The target is a putative restriction endonuclease domain-containing protein from Cyanobacteriota, and the binder is a 124-residue nanobody.

Target sequence: MVTQLQSPDKSNIIYPDDNGEPMSDNTEQFRLIVWLKENLELLFANVANVFVAGNLLWYPVEGNNKISQAPDAMVVFGRPKGYRGSYQQWNEDNIAPQVVFEIWSPGNRLTPMIQKFKFYERYGVEEYYLFDPQTLELTGWQRVEEELEAIEQIDGWISPRLGVRFGLSETGLEMFGPSGEPFVSFVELAQLIQQAETRAQQAELRVQQAEEQVQQAESLLEQERSRSQALELRLREMGIDPNEL

Starting nanobody: QVQLQESGGGLVQAGGSLRLSCTTSGFTFDTLWMSWFRQAPGEEREFVGEIYIVTDVPRYADSVKGRFTISRDNAKNTFYLQMNSLKTEDTAVYYCARSNRGSQEYSGEGADPWGQGTQVTVSS

Folding the sequences together gives this model.
């Protein structure tokens, strides 16, 4: 009996939204992923064709659901915002994510991290950033032709794609948008808004006080002008020219 | 085949103002960074400022910060340098350039293309 082997029809291939791996290994990694994704989303909120995602499964090759990675954060210039179950590159004008972030965790092993680097290099990532929150080390790579080359001085580096400046402090990773504004948590943003509202209320009170002082000064000036006019009229009735005194 | 052309240079007295233009031709382009550089006689090109086009956010060298303003007109593919409170030290040939990375201290390495330049002369 001859066994017939048919190639799978490409239309029958399932591309899962979940590869069975956790989205994050610990609370610090999850916090950083959320911090990255939300600040990158905010940075490009008014730019229609910049897609930002966290932990979205990326399939670069149609017909092969075994080739995939889920970057902790990724940014895709040239693709619209909106829902995806996964990033199937052939349905995205064949545009690969240009910028990828990975947050190292204690559960990460060297071999899987090397495999991620090779994946990003092979499938066209232009900028790859790896942060280890335990050592407070940031490593970056920039594509030169077909290879991702290490960025020699990452502290102060400005991402060509993102316009973001990277900084390292004693407390960890800092990032600054093109305007120089720092990436912040949602809690920090709420506190900054509250502080700005407090300063605006204080400035409004100072304006009210200044307006009251102006009204008082204007009232006094009008009183003196009326008095001066009355005195001038009185002098002229007496035959005295005030301009000759 | 991207082409850049600067214009708007000239002679101006110290304290005066001048507006330079950089016009692109022959394309609609999605360049991410545009920069201004200047070169005084006998010196190397000096970074003046840049703009991150995606969000229209400019950055400036310290020597011009507060005096120079970069902007653009998307409809005309034109990139501007507004120069106020000009000093004799600002005398130079000014170039615009396309760049694929941002840096205040960028020496112009890797910038391509460059314009022909426009002369700005500030008299005392």
């Amino acid at each position: 009996m001859v066994t017939q082997l048919q190639s799978p029809d490409k239309s029958n291939i399932i591309y899962p939204d979940d590869n069975g791996e956790p989205m994050s290994d610990n609370t610090e990694q999850f916090r950083l992923i959320v911090w990255l994704k939300e600040n990158l989303e905010l940075l490009f909120a008014n730019v229609a064709n910049v897609f930002v995602a966290g932990n979205l499964l990326w399939y670069p090759v149609e017909g092969n659901n075994k080739i995939s990675q889920a970057p902790d954060a990724m940014v895709v210039f040239g693709r619209p915002k909106g829902y995806r179950g996964s990033y199937q590159q052939w349905n995205e004008d064949n545009i690969a994510p240009q910028v990828v972030f990975e947050i190292w965790s204690p559960g990460n092993r060297l071999t899987p991290m090397i495999q991620k680097f090779k994946f990003y290099e092979r499938y066209g990532v232009e900028e790859y950033y790896l942060f280890d929150p335990q050592t407070l080390e940031l490593t970056g790579w920039q594509r030169v032709e077909e290879e991702l080359e290490a960025i020699e001085q990452i502290d102060g580096w400005i991402s060509p794609r993102l316009g973001v400046r990277f900084g390292l402090s004693e407390t960890g990773l800092e990032m600054f948008g093109p305007s120089g504004e720092p990436f912040v948590s949602f809690v920090e943003l709420a506190q900054l808004i509250q502080q700005a509202e407090t300063r605006a209320q204080q400035a409004e009170l100072r304006v009210q006080q200044a307006e009251e002082q102006v009204q008082q000064a204007e009232s006094l000036l009008e009183q003196e002008r009326s008095r001066s006019q009355a005195l001038e009229l009185r002098l002229r009735e007496m035959g005295i020219d005030p301009n000759e005194l | 085949q991207v082409q850049l052309q600067e214009s708007g240079g000239g002679l101006v007295q110290a304290g005066g103002s001048l507006r330079l233009s950089c016009t692109t031709s022959g394309f609609t382009f999605d360049t991410l960074w545009m920069s201004w550089f200047r070169q005084a006689p006998g010196e190397e090109r000096e970074f003046v400022g840049e703009i991150y086009i995606v969000t229209d956010v400019p950055r400036y060298a310290d020597s011009v910060k507060g005096r120079f303003t970069i902007s653009r007109d998307n409809a005309k593919n034109t990139f501007y340098l507004q120069m106020n409170s000009l000093k004799t030290e600002d005398t130079a040939v000014y170039y615009c350039a396309r760049s694929n990375r941002g840096s205040q201290e960028y020496s112009g390495e890797g910038a391509d293309p460059w314009g022909q330049g426009t002369q700005v002369t500030v008299s005392s």

The site combines a strand and loop around target residues W157 to G163 with a hydrophobic patch around F44, F77 and P178. Initially, the binder's CDR1 and CDR3 meet the strand and loop, while CDR2 spans the loop and patch. Numbering is sequential along each chain and follows no antibody scheme. All structures and binding outcomes are computed, and none comes from an assay.

The Y52→S/R59→T double substitution is predicted to reduce affinity sharply. In the parent sequence, the best design so far, Y52 of CDR2 rests against target F44, R161, L162, G163 and P178 and hydrogen-bonds to the R161 and L162 backbone. Binder R59 only grazes target I158 and P178. Losing the ring is the likelier cause, but the mutations are not separated and the variant cannot be placed reliably.

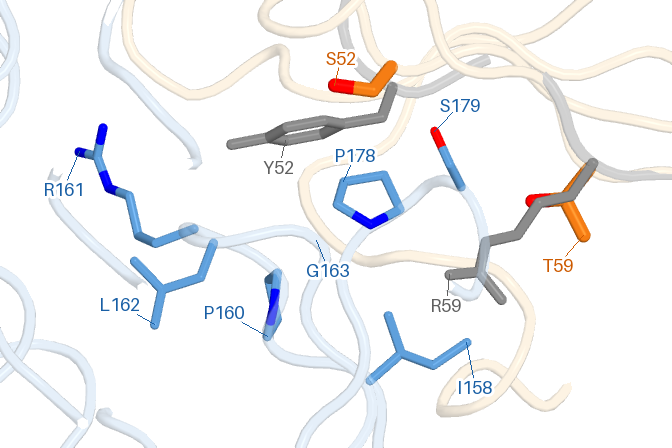
Y52→S/R59→T is overlaid on the parent pose near target I158, R161 and P178, with old side chains gray, new ones orange and target residues blue. Only one of the repeated predictions is pictured each time, with dashes for its possible hydrogen bonds; the text counts only contacts that most of the models share.

The T55→L variant's modelled engagement with the target likely intensifies. In CDR2, threonine contacts only target F44, whereas leucine also reaches L43 and P178, suggesting that a longer nonpolar side chain covers this patch better. L55 is carried forward.

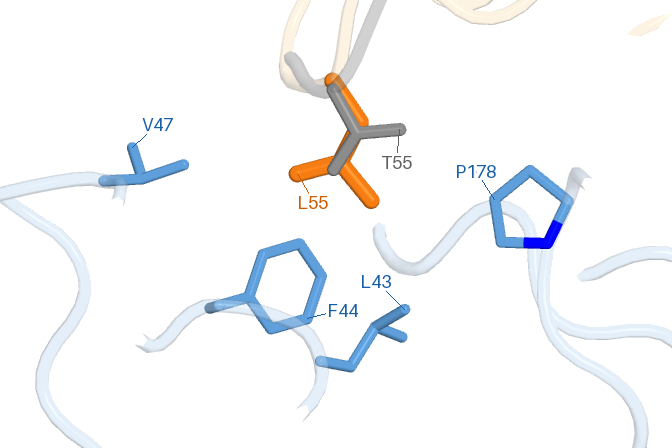
T55→L is shown with target L43, F44, V47 and P178.

Seemingly, the Y52→F variant's predicted affinity matches that of the parent sequence. Phenylalanine stays against target R161, L162, G163 and P178 but gives up F44 and the backbone hydrogen bonds, so the hydroxyl appears dispensable. Binder L32 gains target P160, while binder R101 loses its hydrogen bond to target Q142. Y52 is retained.

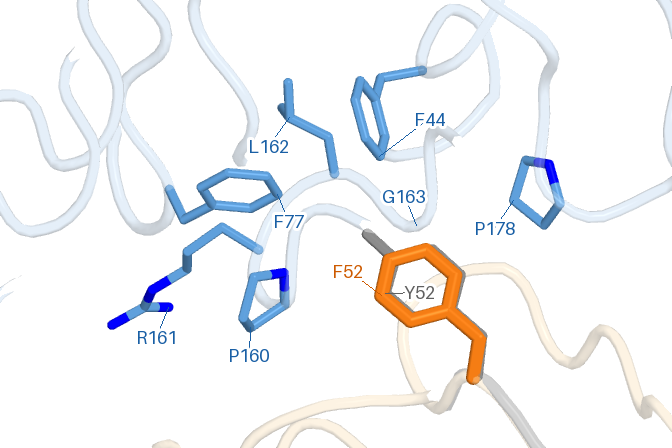
Y52→F is shown with target F44, R161, L162 and P178.

The N100→Y variant probably binds about equally in the model. Either CDR3 side chain only brushes target P160. Binder Q104 gains contact with target W157 and a hydrogen bond to the I158 backbone without evident benefit, and N100 stays.

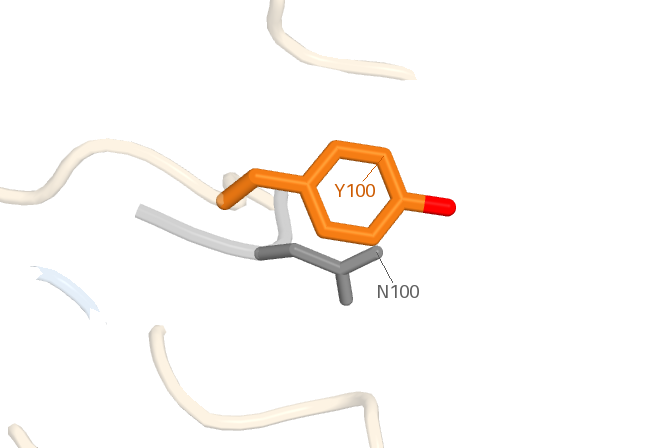
N100→Y is shown with no target residue close enough to draw.

Relative to the parent sequence, Y52→H is expected to bind far worse and is dropped. Histidine hydrogen-bonds to the target R161 backbone but loses tyrosine's packing. Changes elsewhere mirror those with phenylalanine, which points to the smaller, more polar ring as the cause.

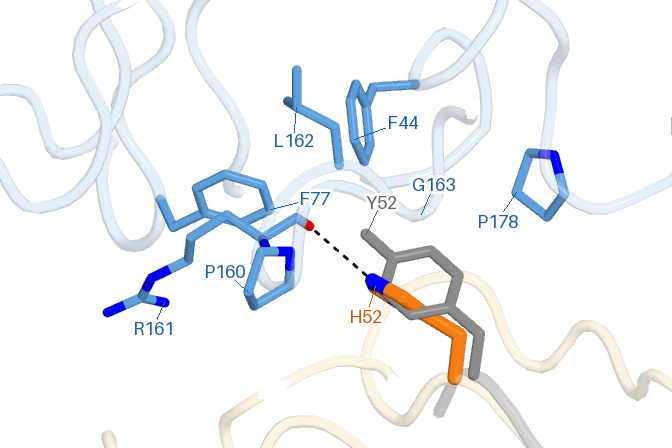
Y52→H is shown with target F44, R161, G163 and P178.

The R101→L/G108→A substitution enhances predicted affinity, and both CDR3 mutations are kept. R101 hydrogen-bonds to target Q142 and lies against P160, whereas leucine only skims them. Position 108 has no lasting contact in either form. Binder F29 gains target F77 and G78, and binder Q104 gains target W157, so the benefit may be indirect. Neither mutation can be credited alone.

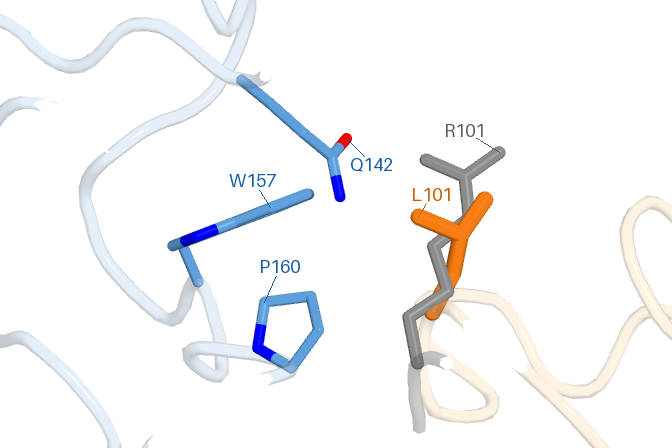
R101→L is shown with target Q142, W157 and P160.

The L55→I variant's computed engagement likely fades. Isoleucine keeps target P178 but loses L43 and F44, and binder F29 leaves target F77 and G78. Branching next to the backbone, as in threonine, may fit this patch less well. L55 remains.

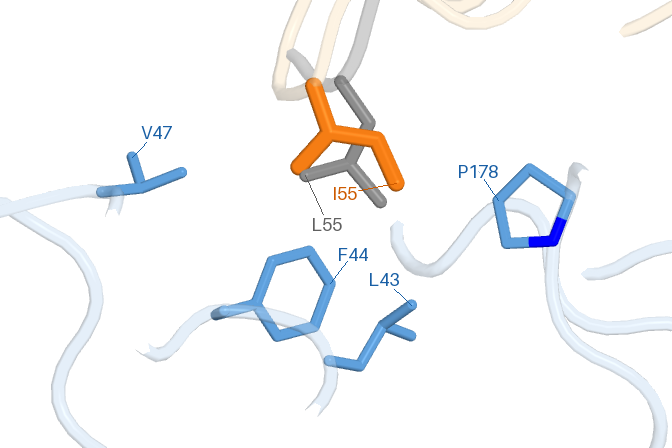
L55→I is shown with target L43, F44 and P178.

The S103→R variant's predicted affinity seems higher than that of the parent sequence. Serine has no stable contact, whereas R103 forms a backbone-to-backbone hydrogen bond with target I158. Binder L32 and W33 gain target P160, and binder L101 settles against target Q142, although binder F29 and R59 lose packing. Because the new bond uses the main chain, arginine may act by repositioning CDR3. R103 is carried forward.

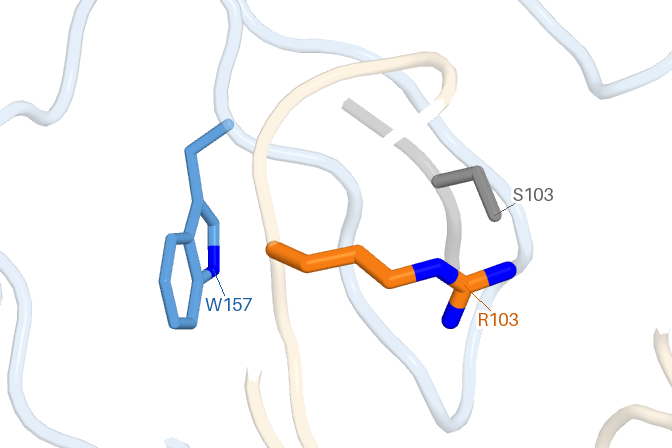
S103→R is shown near target W157, with the parent overlaid on the new pose.

The V54→I/L101→N variant is expected to bind about equally and is not adopted. I54 keeps target V47 and F77 but loses F44, and N101 trades packing against target Q142 for glancing contact with Q142 and P160. Binder Q104 gains target Q153. The effects may be small or may offset each other.

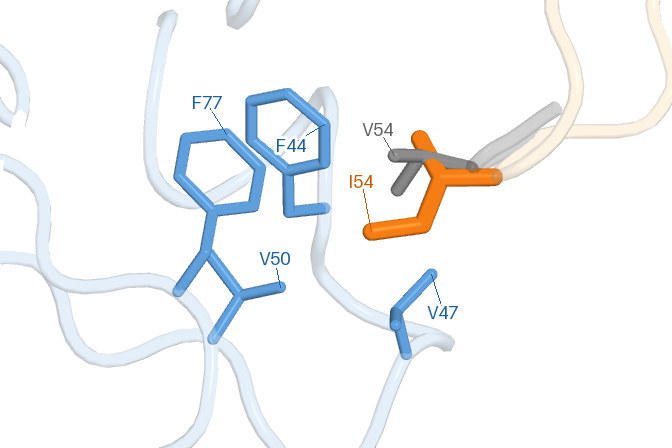
V54→I is shown with target F44, V47, V50 and F77.

Relative to the parent sequence, R103→M probably binds worse in the model. The backbone bond to target I158 gives way to a faint contact, and packing against target P160 and Q142 is lost. New contacts, including a salt bridge from binder D30 to target R161, apparently do not compensate. A long side chain alone seems insufficient, and R103 stays.

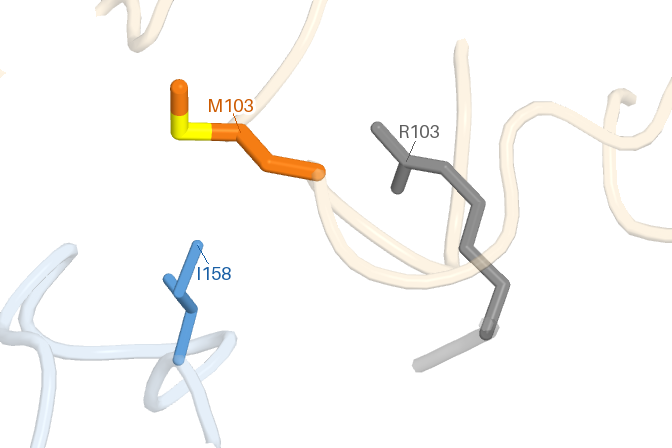
R103→M is shown near target I158, with the parent overlaid on the new pose.

The Q104→K/E105→Y substitution reduces predicted affinity and is set aside. Binder Q104 hydrogen-bonds to the backbone of target Q153 and D155 and lies against G156, whereas lysine merely contacts Q153. Binder E105 rests on target I158, whereas tyrosine only grazes D155 and G156. Either loss could explain the decline.

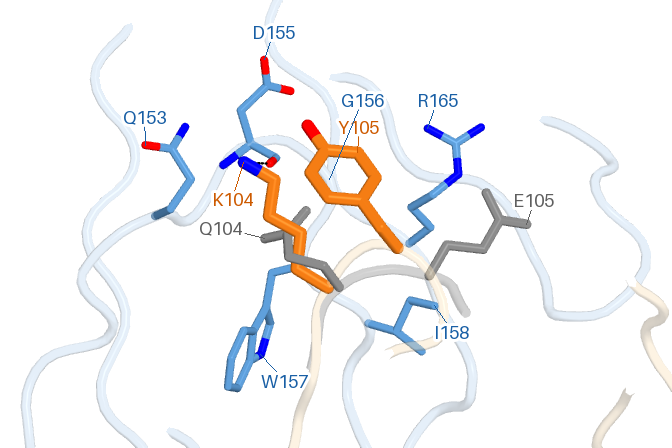
Q104→K/E105→Y is shown with target Q153, D155, G156 and I158.

The N100→E/R103→Y variant's modelled engagement likely fades sharply. Neither new residue holds a contact, so the light touch on target P160 and the backbone bond to I158 disappear. Binder Q104 gains target W157 and I158, but packing against P160 and Q142 is lost. The resemblance to R103→M implicates position 103, though E100 may contribute. Neither mutation is kept.

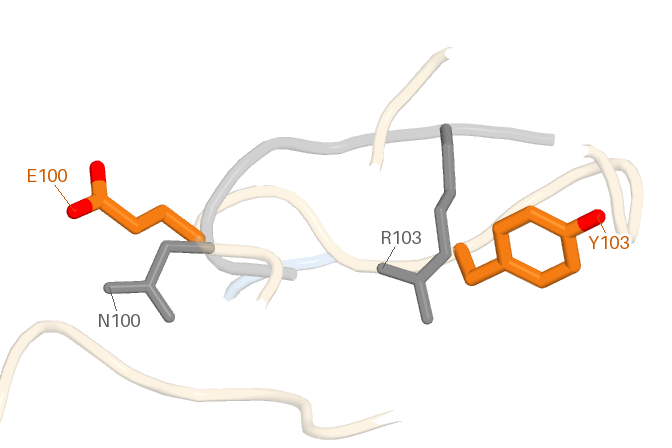
N100→E/R103→Y is shown with the parent overlaid on the new pose and no target residue close enough to draw.

Seemingly, the V54→A variant's computed affinity is about that of the parent sequence. Valine contacts target F44, V47 and F77, while alanine scarcely reaches V47 and F77. This packing therefore appears to contribute little. V54 is retained.

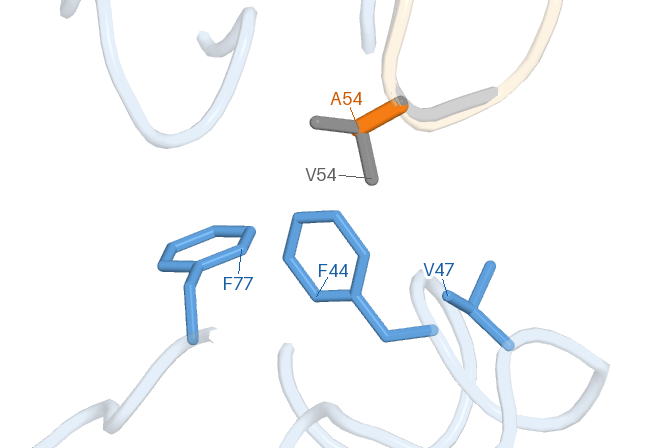
V54→A is shown with target F44, V47 and F77.

The R103→E variant is predicted to bind far worse and is discarded. Glutamate lies against target I158 without the backbone bond. As with methionine, packing against target P160 and Q142 is lost while binder D30 pairs with target R161. The larger penalty suggests that negative charge is unfavorable here, although the contacts do not show why.

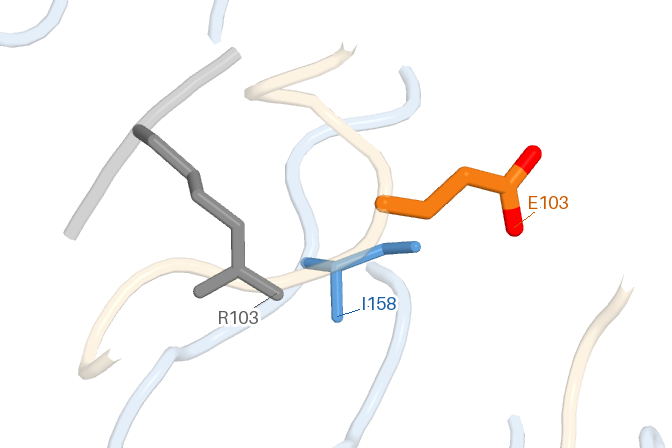
R103→E is shown near target I158, with the parent overlaid on the new pose.

Relative to the parent sequence, Y52→P/L101→V is expected to bind far worse and is not kept. The mutations remove the ring lying against the target's R161 loop and shorten the side chain meeting Q142. Proline may also distort CDR2, but no dependable pose emerges, and the effects cannot be separated.

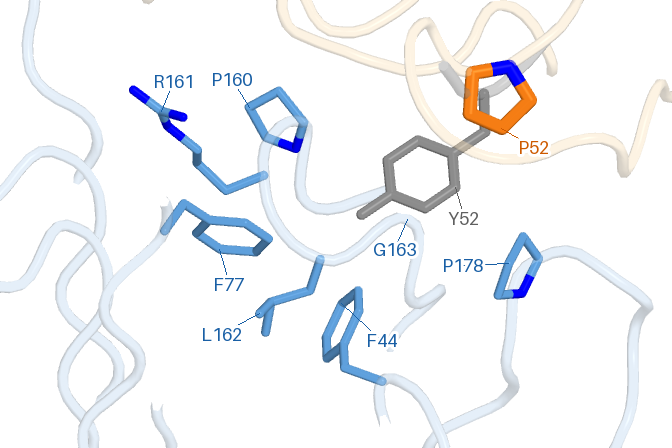
Y52→P is overlaid on the parent pose near target F44, R161 and P178.

The Y52→F substitution, made in the current parent sequence, is neutral with respect to predicted affinity. Phenylalanine preserves packing against target F44, R161, L162, G163 and P178 without the hydrogen bonds, again suggesting that the ring matters more than the hydroxyl. Y52 stays.

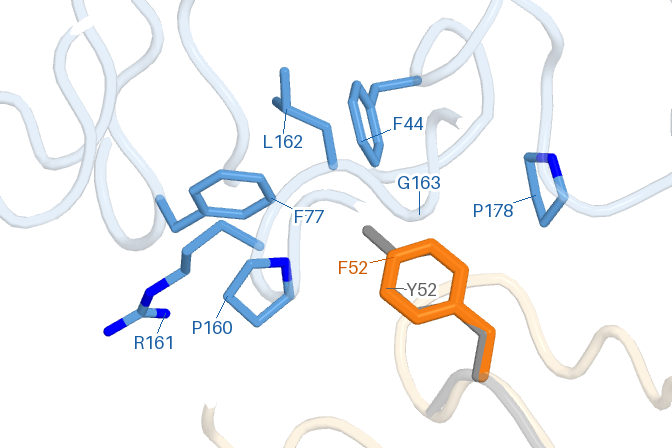
Y52→F is shown with target F44, R161, L162, G163 and P178.

The Y52→K variant's predicted engagement likely falls steeply, and the mutation is rejected. No reliable pose is available to show new contacts. A flexible, charged chain presumably cannot replace a flat ring between target F44, P178 and the R161 loop.

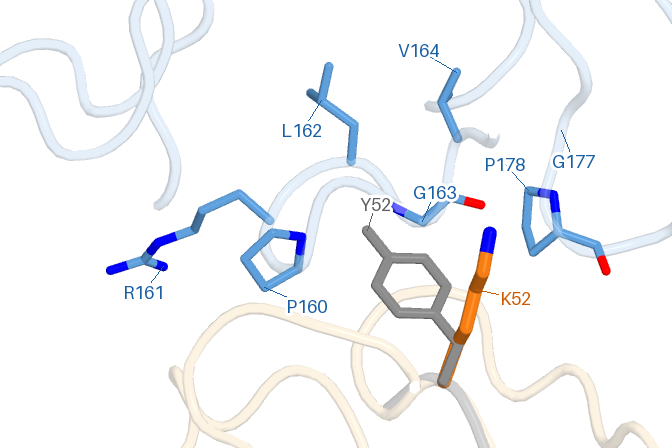
Y52→K is overlaid on the parent pose near target R161, L162, G163 and P178.

The best design overall carries T55→L/R101→L/S103→R/G108→A. It is predicted to bind far better than the starting nanobody, with a confidently modelled interface.

Final sequence: QVQLQESGGGLVQAGGSLRLSCTTSGFTFDTLWMSWFRQAPGEEREFVGEIYIVLDVPRYADSVKGRFTISRDNAKNTFYLQMNSLKTEDTAVYYCARSNLGRQEYSAEGADPWGQGTQVTVSS

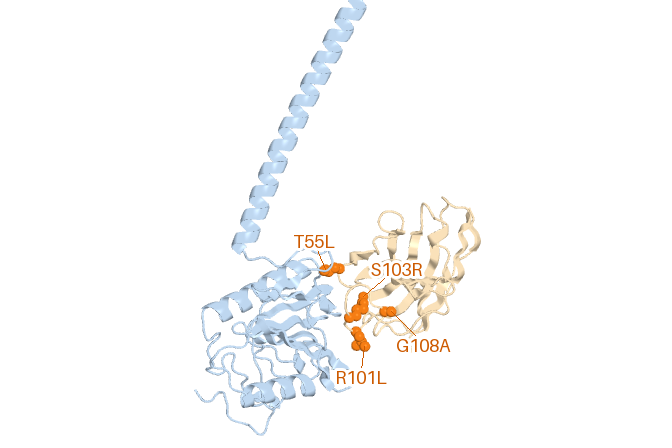
The final complex is shown with the target pale blue, the binder pale orange and side chains that differ from the start as orange spheres.

The predictions favor a binder that covers the hydrophobic patch with CDR2 and hydrogen-bonds to the target backbone with CDR3. In CDR2, they call for tyrosine or phenylalanine at position 52 and leucine at 55, against target L43, F44 and P178, while position 54 tolerates a smaller side chain. In CDR3, they favor arginine at 103, with its backbone paired to target I158, followed by Q104 and E105. L101 and A108 are supported only as a pair. Binder L32, W33, V57 and G102 also line the interface, but their alternatives are untested.

The changes to avoid, by these predictions, are histidine or a nonaromatic residue at binder position 52, threonine or isoleucine at 55, replacement of R103, especially by glutamate, and the combined Q104→K/E105→Y mutation.